A binder for this site on bacterial 3-dehydroquinate dehydratase faces a mixed chemical problem. A strand with backbone groups available for hydrogen bonding lies beside a helix bearing both acidic and hydrophobic side chains, and any polar group that the binder shields from water needs a new partner.

Target sequence: MEILIINGPNLNLLGKRQPSIYGDISFEEYIQEIQKDGITISVFQNNVEGEIINALHNAKVDGIILNAGGYTHTSVAIRDAVSAIETPVVEVHISNISARESFRHESLISPVAAGCIFGFGMMGYELALDYFKKLI

Starting minibinder, 81 residues: GKYRILKVEQEDLVYIVVRMDFKLTEEEVEQVASLPNVKETRPIDRPRRGRTVWYIFVYLKDREIDEAAEEVDELMKRISQ

In silico complex, binder last:
């Protein structure tokens, strides 16, 4: 089973400015630690909305884990891309967006995602992988 | 030894992360660094519960990540025997 992680704006800085749940582990080190037998993972990150849309369109994988960063709350374009593809997309957020500013309470992605995981830090990625692993 | 390969594409960086349960020798690091598409390597060790995990970050010259990952994998198969 092949899984693509798509991380949106500013998410290339994970683990560089704040410690992970495993101390000073980087995002890439974390993904390598939680990887499951029978799953191959690749990571795509971009700050540009159109590049995220292209990654969604061009993905040839069994599942997608999407953290759209700030575009979560603003991008109808990314929402429409998720809605247009057949590949299941699980939405992930590091923070609990319901506990943040009111403009962060709505995700434009969640109504078109297969499911959503938010508020568990980087563990959200592991929970999303566990979901996909159960589908095998 | 065991190893895993992760392909990573970012806006301005394309690289491969290899996780190993064994440490590469200086000669083996040079072998990875000498692969055609490799710009730079950064070996790292990390303590874990009762063991050490080793990584090598392999930064690429161009965005041909699938071909580079195959070359890294072939080399790592030989090293890990």

All structures and binding outcomes here are computed rather than measured. Target residues are labelled as such, and all others belong to the binder.

In the starting model, the binder's first strand pairs with target Val43 and Gln45, while its other strands face target Glu28, Glu29, Gln32 and Glu33 on the helix. Each mutant is made from and compared with the current lead, initially this starting design.

## Mutant 1

Is phenylalanine in place of Leu6, with tryptophan in place of Tyr55, beneficial, detrimental or neutral?

Prediction: Strongly detrimental. Leu6, on the first strand, nestles among target Glu28, Ile31, Gln32, Ile41 and Val43, while Tyr55, on the fourth, hydrogen-bonds to target Glu33. The mutant cannot be placed reliably on the target. Larger rings may crowd these sites, but neither substitution is tested alone.

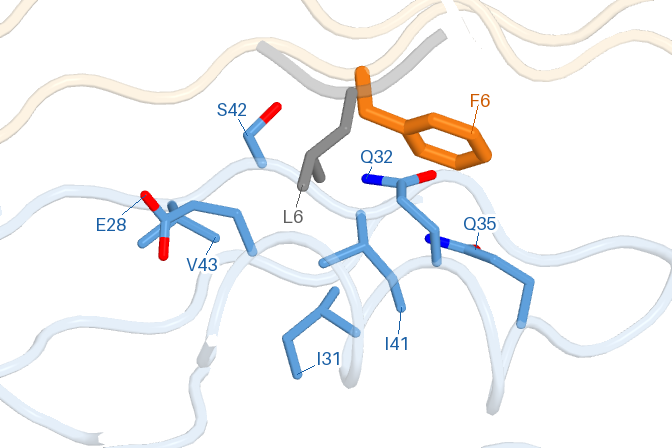
Phenylalanine (orange) in place of Leu6 (gray), with target residues in blue, including Ile31, Ile41 and Val43. Only one of the repeated predictions is pictured each time, with dashes for its possible hydrogen bonds; a bond that most other predictions lack is treated as absent in the text.

## Mutant 2

Would proline in place of Glu9 and glycine in place of Glu11 give a better binder?

Prediction: No, a far worse one, with no dependable bound structure. In the lead, the Glu9 backbone pairs with target Val43 and Gln45, and loop residue Glu11 continues the pairing at target Gln45. Proline has no amide hydrogen to donate and plausibly breaks this pattern, though glycine's share is unresolved.

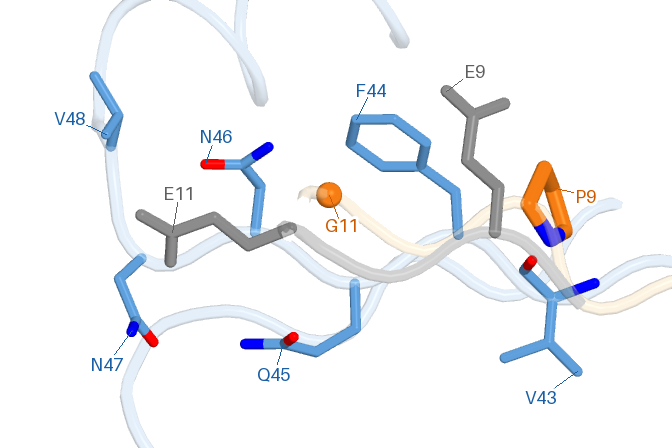
Proline in place of Glu9 and glycine in place of Glu11, overlaid on the lead's pose beside target Val43 through Val48.

## Mutant 3

How does binding respond to alanine in place of Arg4 and leucine in place of Lys7?

Prediction: Severely impaired binding. Both sit on the first strand, where Arg4 hydrogen-bonds with target Gln32 and the Lys7 backbone pairs with target Val43. Losing arginine's side-chain bond may contribute, but the mutant's position is too uncertain to tell.

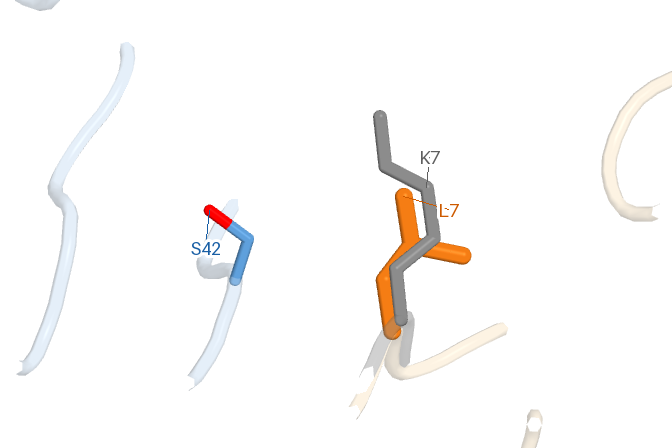
Leucine in place of Lys7, overlaid on the lead's pose beside target Ser42.

## Mutant 4

Which label fits methionine in place of Glu9, asparagine in place of Val53 and arginine in place of Tyr55: beneficial, detrimental or neutral?

Prediction: Highly detrimental, and no convincing complex forms. In the lead, Glu9 rests against target Phe44, Val53 grazes target Glu33, and Tyr55 lies on target Glu29 and Gln32. Replacing two good sheet formers on the fourth strand could unsettle it, but the three effects cannot be separated.

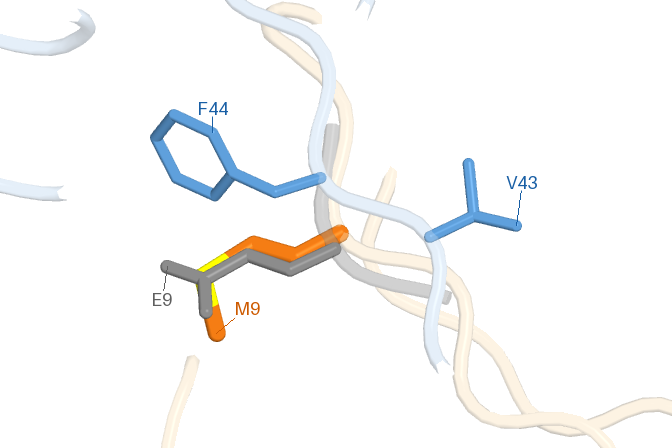
Methionine in place of Glu9, near target Val43 and Phe44.

## Mutant 5

Would glutamine in place of Lys7, valine in place of Glu9 and asparagine in place of Arg48 improve on the current lead?

Prediction: No, this is a much worse binder, without a well-defined pose. Asparagine cannot reproduce the salt bridge from third-strand Arg48 to target Glu33. Positions 7 and 9 could in principle keep their backbone pairing, so the contacts do not explain so large a loss.

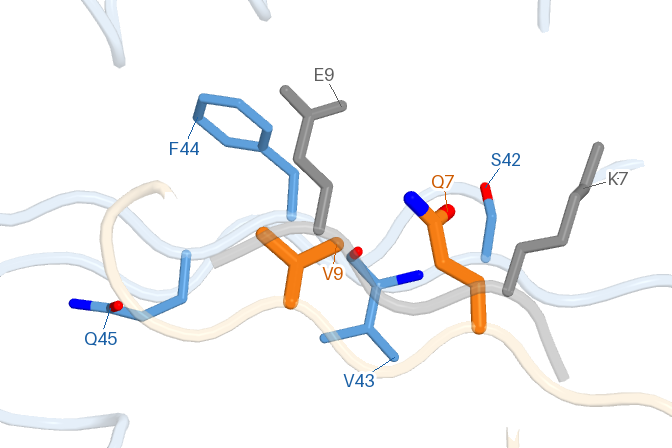
Glutamine in place of Lys7 and valine in place of Glu9, overlaid on the lead's pose beside target Ser42 through Gln45.

## Mutant 6

What is the binding outcome of arginine in place of Ile44 and leucine in place of Phe57?

Prediction: Essentially unchanged binding, so the lead stays. Third-strand Ile44 and fourth-strand Phe57 only brush target Glu29. Arg44 forms a salt bridge with it, but Leu57 makes no lasting contact and Tyr55 leaves target Gln32. Gains and losses may cancel, or an exposed ion pair may simply add little.

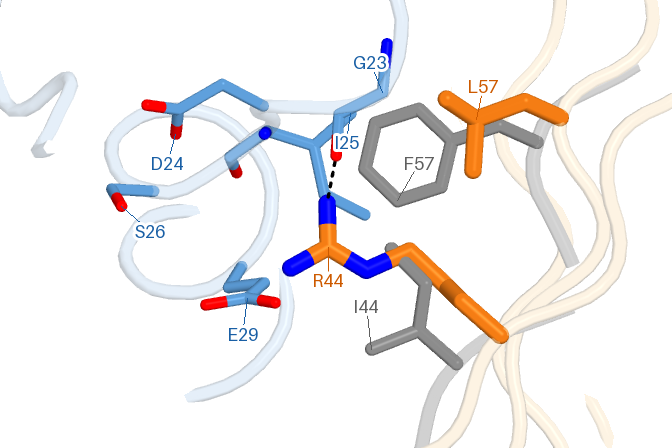
Arginine in place of Ile44 and leucine in place of Phe57, near target Ile25, Ser26 and Glu29.

## Mutant 7

Are histidine in place of Leu6, aspartate in place of Glu11 and tryptophan in place of Arg19 together beneficial, detrimental or neutral?

Prediction: Strongly detrimental. The substitutions put at risk Leu6's hydrophobic packing, Glu11's hydrogen bonds to target Asn47, and the salt bridge from second-strand Arg19 to target Glu33. With no trustworthy bound model, this mutant alone cannot show which matters most.

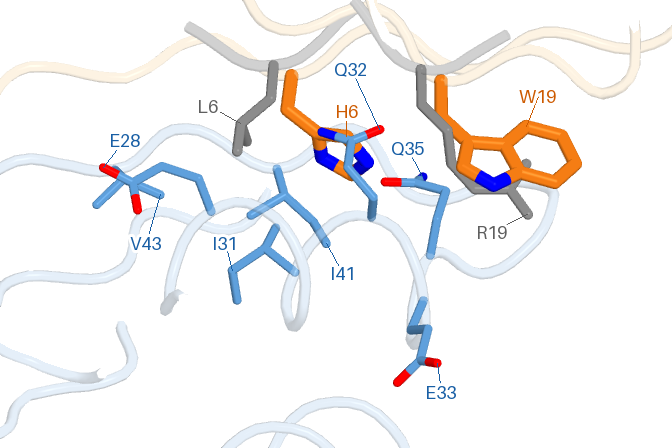
Histidine in place of Leu6 and tryptophan in place of Arg19, near target Ile31, Gln32, Glu33 and Ile41.

## Mutant 8

Would histidine in place of Leu6, on its own, give a better binder?

Prediction: No, a far worse one that finds no reliable position. This single substitution suffices for a large loss. Leucine meets target Ile31, Ile41 and Val43 between helix and strand, a greasy patch that probably suits a flat, polar ring poorly.

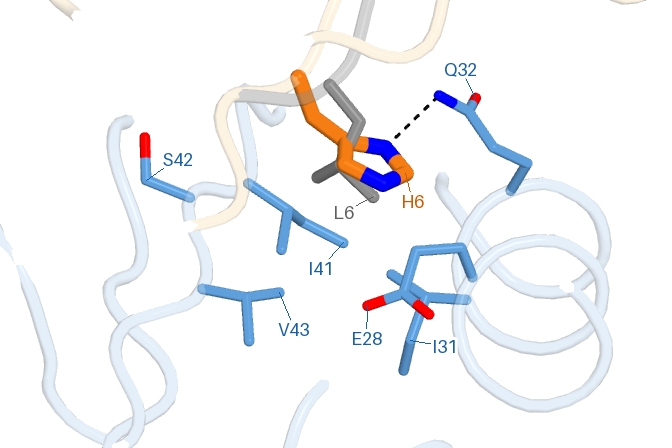
Histidine in place of Leu6, near target Ile31, Ile41 and Val43.

## Mutant 9

What happens to binding with histidine in place of Lys7 and tyrosine in place of Ile44?

Prediction: Greatly impaired binding, with the bound arrangement left uncertain. In the lead, Lys7 bonds to target Val43 through its backbone, and Ile44 hardly reaches target Glu29. These contacts offer no clear explanation.

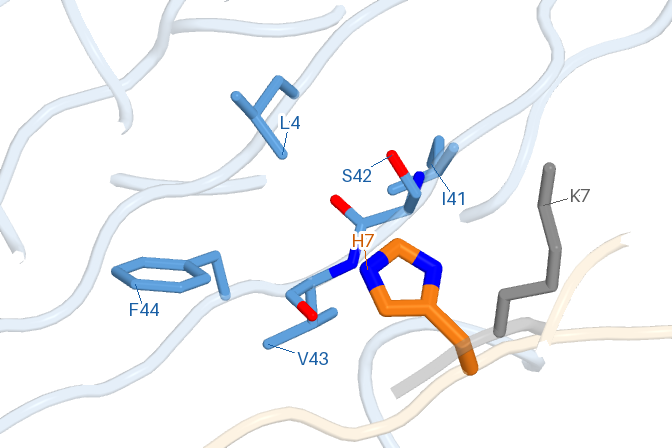
Histidine in place of Lys7, overlaid on the lead's pose near target Leu4 and Ile41 through Phe44.

## Mutant 10

Is it beneficial, detrimental or neutral to put histidine in place of Gln10, serine in place of Arg19 and arginine in place of Tyr55?

Prediction: Very detrimental, and no credible pose emerges. First-strand Gln10 touches the target only lightly, whereas Arg19 and Tyr55 both lie against target Gln32 and bond to target Glu33. Changing both may loosen the hold on the helix, though no substitution is isolated.

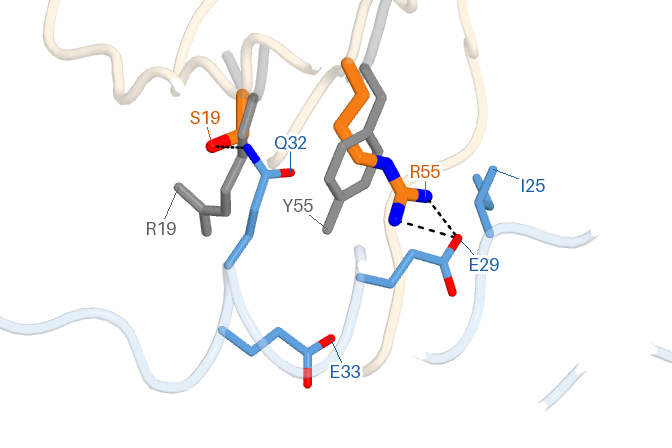
Serine in place of Arg19 and arginine in place of Tyr55, near target Ile25, Glu29, Gln32 and Glu33.

## Mutant 11

Would valine in place of Phe57 give a better binder than the current lead?

Prediction: Yes, a better binder, and it becomes the lead. Phenylalanine only skims target Ser26 and Glu29, whereas valine settles against target Ile25, joined by Ile44 and Tyr55. Val17 gains packing on target Gln32, while Tyr55 loses that contact and its bond to target Glu33. The smaller, branched side chain seems to let the sheet close around the target's isoleucine.

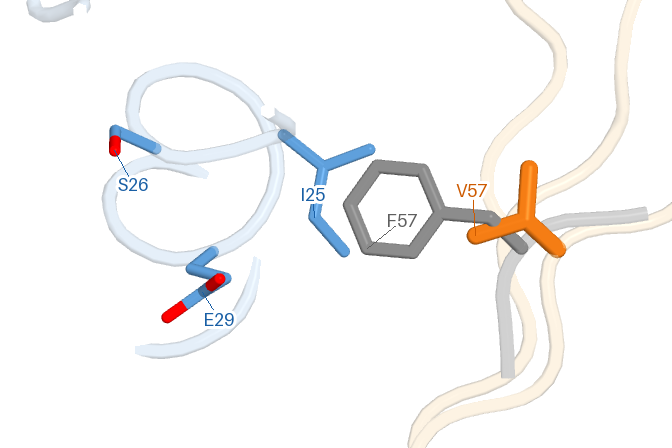
Valine in place of Phe57, near target Ile25, Ser26 and Glu29.

## Mutant 12

How does binding respond to glycine in place of Glu11 and tryptophan in place of Tyr59?

Prediction: Improved binding, and both substitutions carry forward. Tyr59, on the fourth strand, has no stable target contact, but tryptophan lies against target Tyr22 and Gly23 and hydrogen-bonds to the former. Gly11 keeps the backbone bond to target Gln45 while giving up target Asn46 and Asn47. Val17 shifts its packing from target Gln32 to target Ile25, and Tyr55 regains target Glu33. The broad indole plausibly outweighs the loop's losses, although neither change is tested alone.

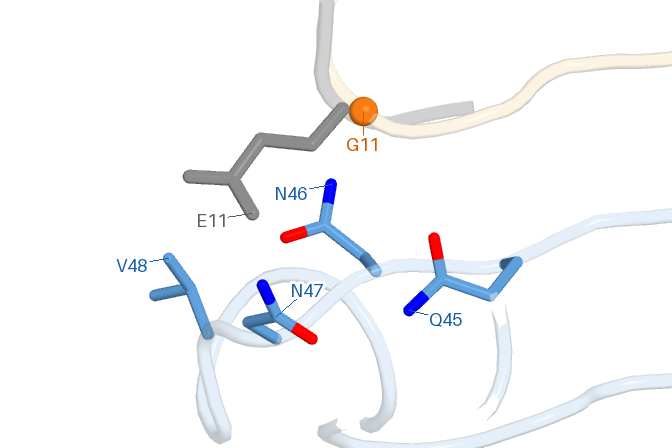
Glycine in place of Glu11, near target Gln45, Asn46 and Asn47.

## Mutant 13

Are methionine in place of Glu9, glutamine in place of Gly11 and threonine in place of Asp62 together beneficial, detrimental or neutral?

Prediction: Beneficial, and all three join the lead. Gln11 restores contact with target Asn46 and Asn47 and adds a hydrogen bond to target Gln45. Met9 keeps the strand pairing and offers target Phe44 a nonpolar neighbour. Loop position 62 has no steady contact before or after, and Arg48 loses its bridge to target Glu33. Glutamine's contacts are a likely contributor, but the credit belongs to the set.

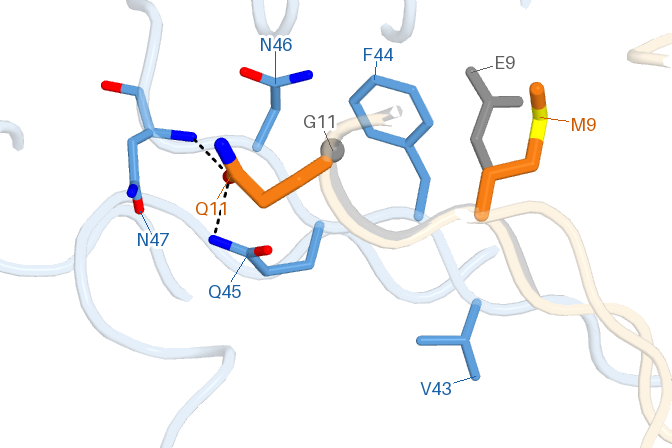
Methionine in place of Glu9 and glutamine in place of Gly11, beside target Val43 through Asn47.

## Mutant 14

Would serine in place of Val17 make a better binder?

Prediction: No, a worse one. Serine keeps this second-strand position's backbone bond to target Gln32 but loses valine's packing against target Ile25 and Glu28. Ile44, Tyr55 and Val57 also let go of target Ile25, suggesting that Val17 supports the whole hydrophobic cluster. Renewed contacts from Arg48 to target Glu33 and Tyr55 to target Gln32 do not compensate.

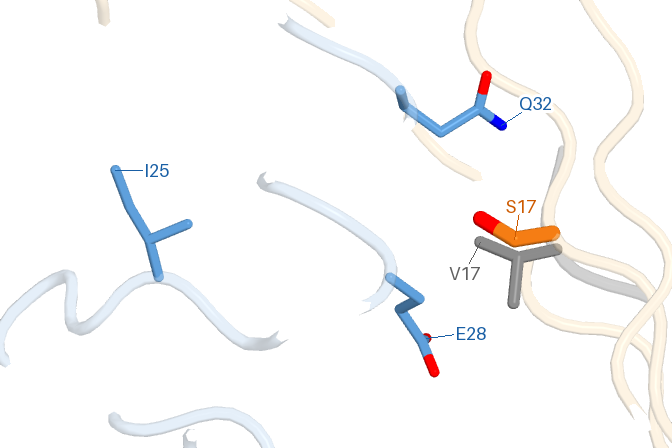
Serine in place of Val17, near target Ile25, Glu28 and Gln32.

## Mutant 15

What is the binding outcome of histidine in place of Leu6 in the current lead?

Prediction: Severely impaired binding. Histidine still touches target Ile31, Gln32 and Ile41 and gains a hydrogen bond to target Gln35, but loses leucine's contacts with target Glu28 and Val43. Neighbouring Lys7 also slips off target Ser42. A new polar bond apparently cannot replace a snug aliphatic fit.

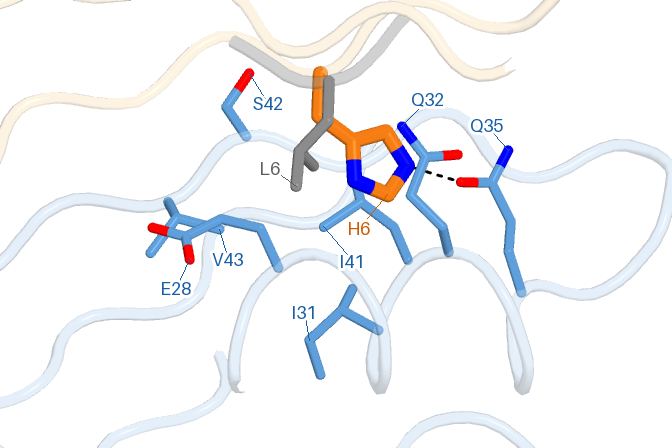
Histidine in place of Leu6, near target Ile31, Gln35, Ile41 and Val43.

## Mutant 16

Which label fits tyrosine in place of Lys7, histidine in place of Tyr15 and alanine in place of Trp59: beneficial, detrimental or neutral?

Prediction: Strongly detrimental. Tyr7 retains the backbone pairing but not lysine's contact with target Ser42. Second-strand Tyr15 packs against and hydrogen-bonds to target Glu28, which the shorter histidine scarcely reaches. Ala59 abandons target Tyr22 and Gly23. These losses probably add up, despite new salt bridges from Arg4 to target Asp37 and Arg48 to target Glu33.

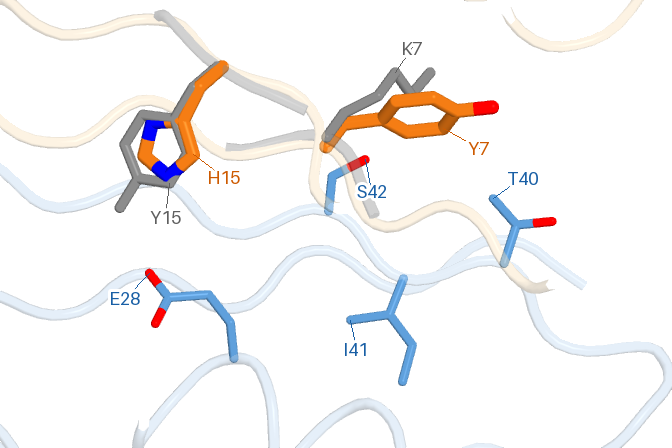
Tyrosine in place of Lys7 and histidine in place of Tyr15, near target Glu28 and Ser42.

## Mutant 17

Would phenylalanine in place of Arg19 and glutamate in place of Val57 improve on the current lead?

Prediction: No, this is a far worse binder. Phe19 lies along the helix but cannot keep the salt bridge to target Glu33. Glu57 loses target Ile25 and brings negative charge toward an acidic surface, a likely penalty that is not isolated here. Arg4, Leu6 and Tyr15 also shed helix contacts, and new salt bridges elsewhere bring no rescue.

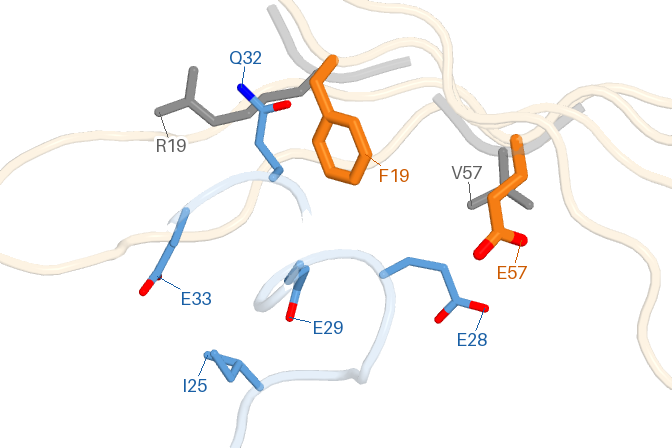
Phenylalanine in place of Arg19 and glutamate in place of Val57, near target Ile25, Glu29, Gln32 and Glu33.

## Mutant 18

What happens to binding with serine in place of Gly1?

Prediction: Binding is about unchanged, and the lead stands. Neither residue makes lasting contact with the target from this terminal loop, so the added hydroxyl presumably has little to act on.

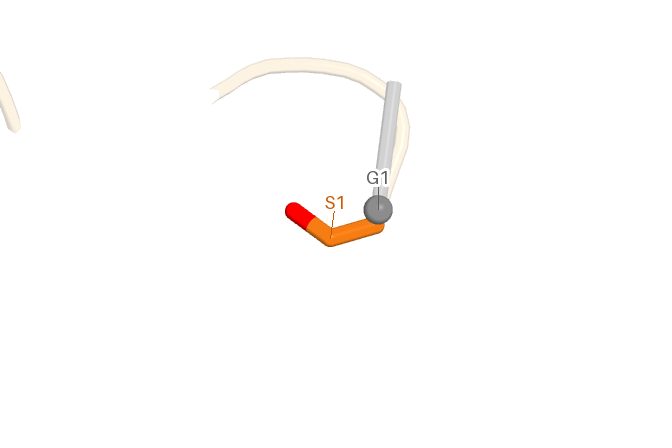
Serine in place of Gly1, with no target residue close enough to draw.

## Mutant 19

Is glutamine in place of Arg19 beneficial, detrimental or neutral?

Prediction: Neutral, so Arg19 stays. Glutamine still rests on target Gln32 and exchanges the salt bridge to target Glu33 for a hydrogen bond. Arg51 picks up a bridge to that glutamate as Tyr55 loses its bond to it. The charge at position 19 therefore seems dispensable, perhaps because another arginine can step in.

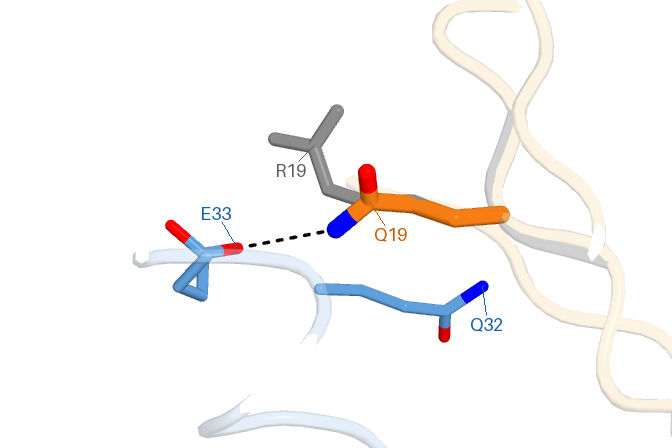
Glutamine in place of Arg19, near target Gln32 and Glu33.

## What the predictions favor

The best design overall is mutant 13, predicted to bind far better than the start. It carries methionine in place of Glu9, glutamine in place of Glu11, valine in place of Phe57, tryptophan in place of Tyr59 and threonine in place of Asp62, and its interface is modelled with confidence.

Final sequence: GKYRILKVMQQDLVYIVVRMDFKLTEEEVEQVASLPNVKETRPIDRPRRGRTVWYIVVWLKTREIDEAAEEVDELMKRISQ

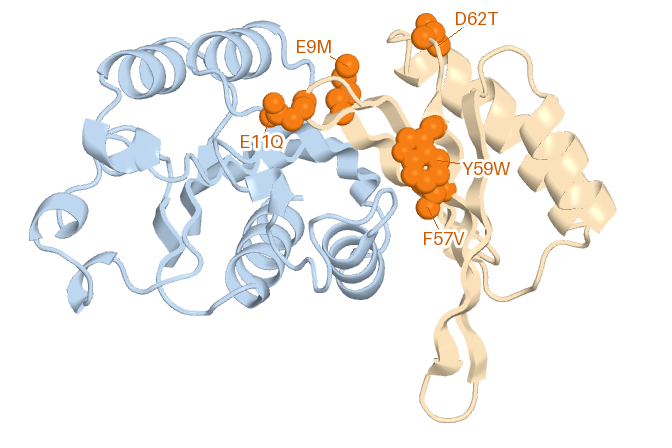
The whole final complex, with the target pale blue, the binder pale orange and side chains that differ from the start as orange spheres.

The predictions favor a paired strand backed by closely fitted hydrophobic contacts. Positions 7, 9 and 11 supply backbone hydrogen bonds to target Val43 and Gln45. Single substitutions give the clearest side-chain preferences: leucine at 6, between the target's helix and strand, and valines at 17 and 57, which gather around target Ile25 with Ile44 and Tyr55. Supported only in combination are tryptophan at 59 against target Tyr22, methionine at 9 against target Phe44 and glutamine at 11 beside target Asn47. Tyr15, Arg19, Arg46 and Arg48 give the helix's glutamates polar partners, and glutamine serves about equally at 19.

The predictions argue most directly against polar replacements at 6 or 17 and a bulky ring at 57. Combined substitutions also caution against proline in the pairing strand, phenylalanine at 6 and an acid at 57. Above all, they favor preserving the hydrophobic fit, since extra salt bridges do not make up for losing it in these models.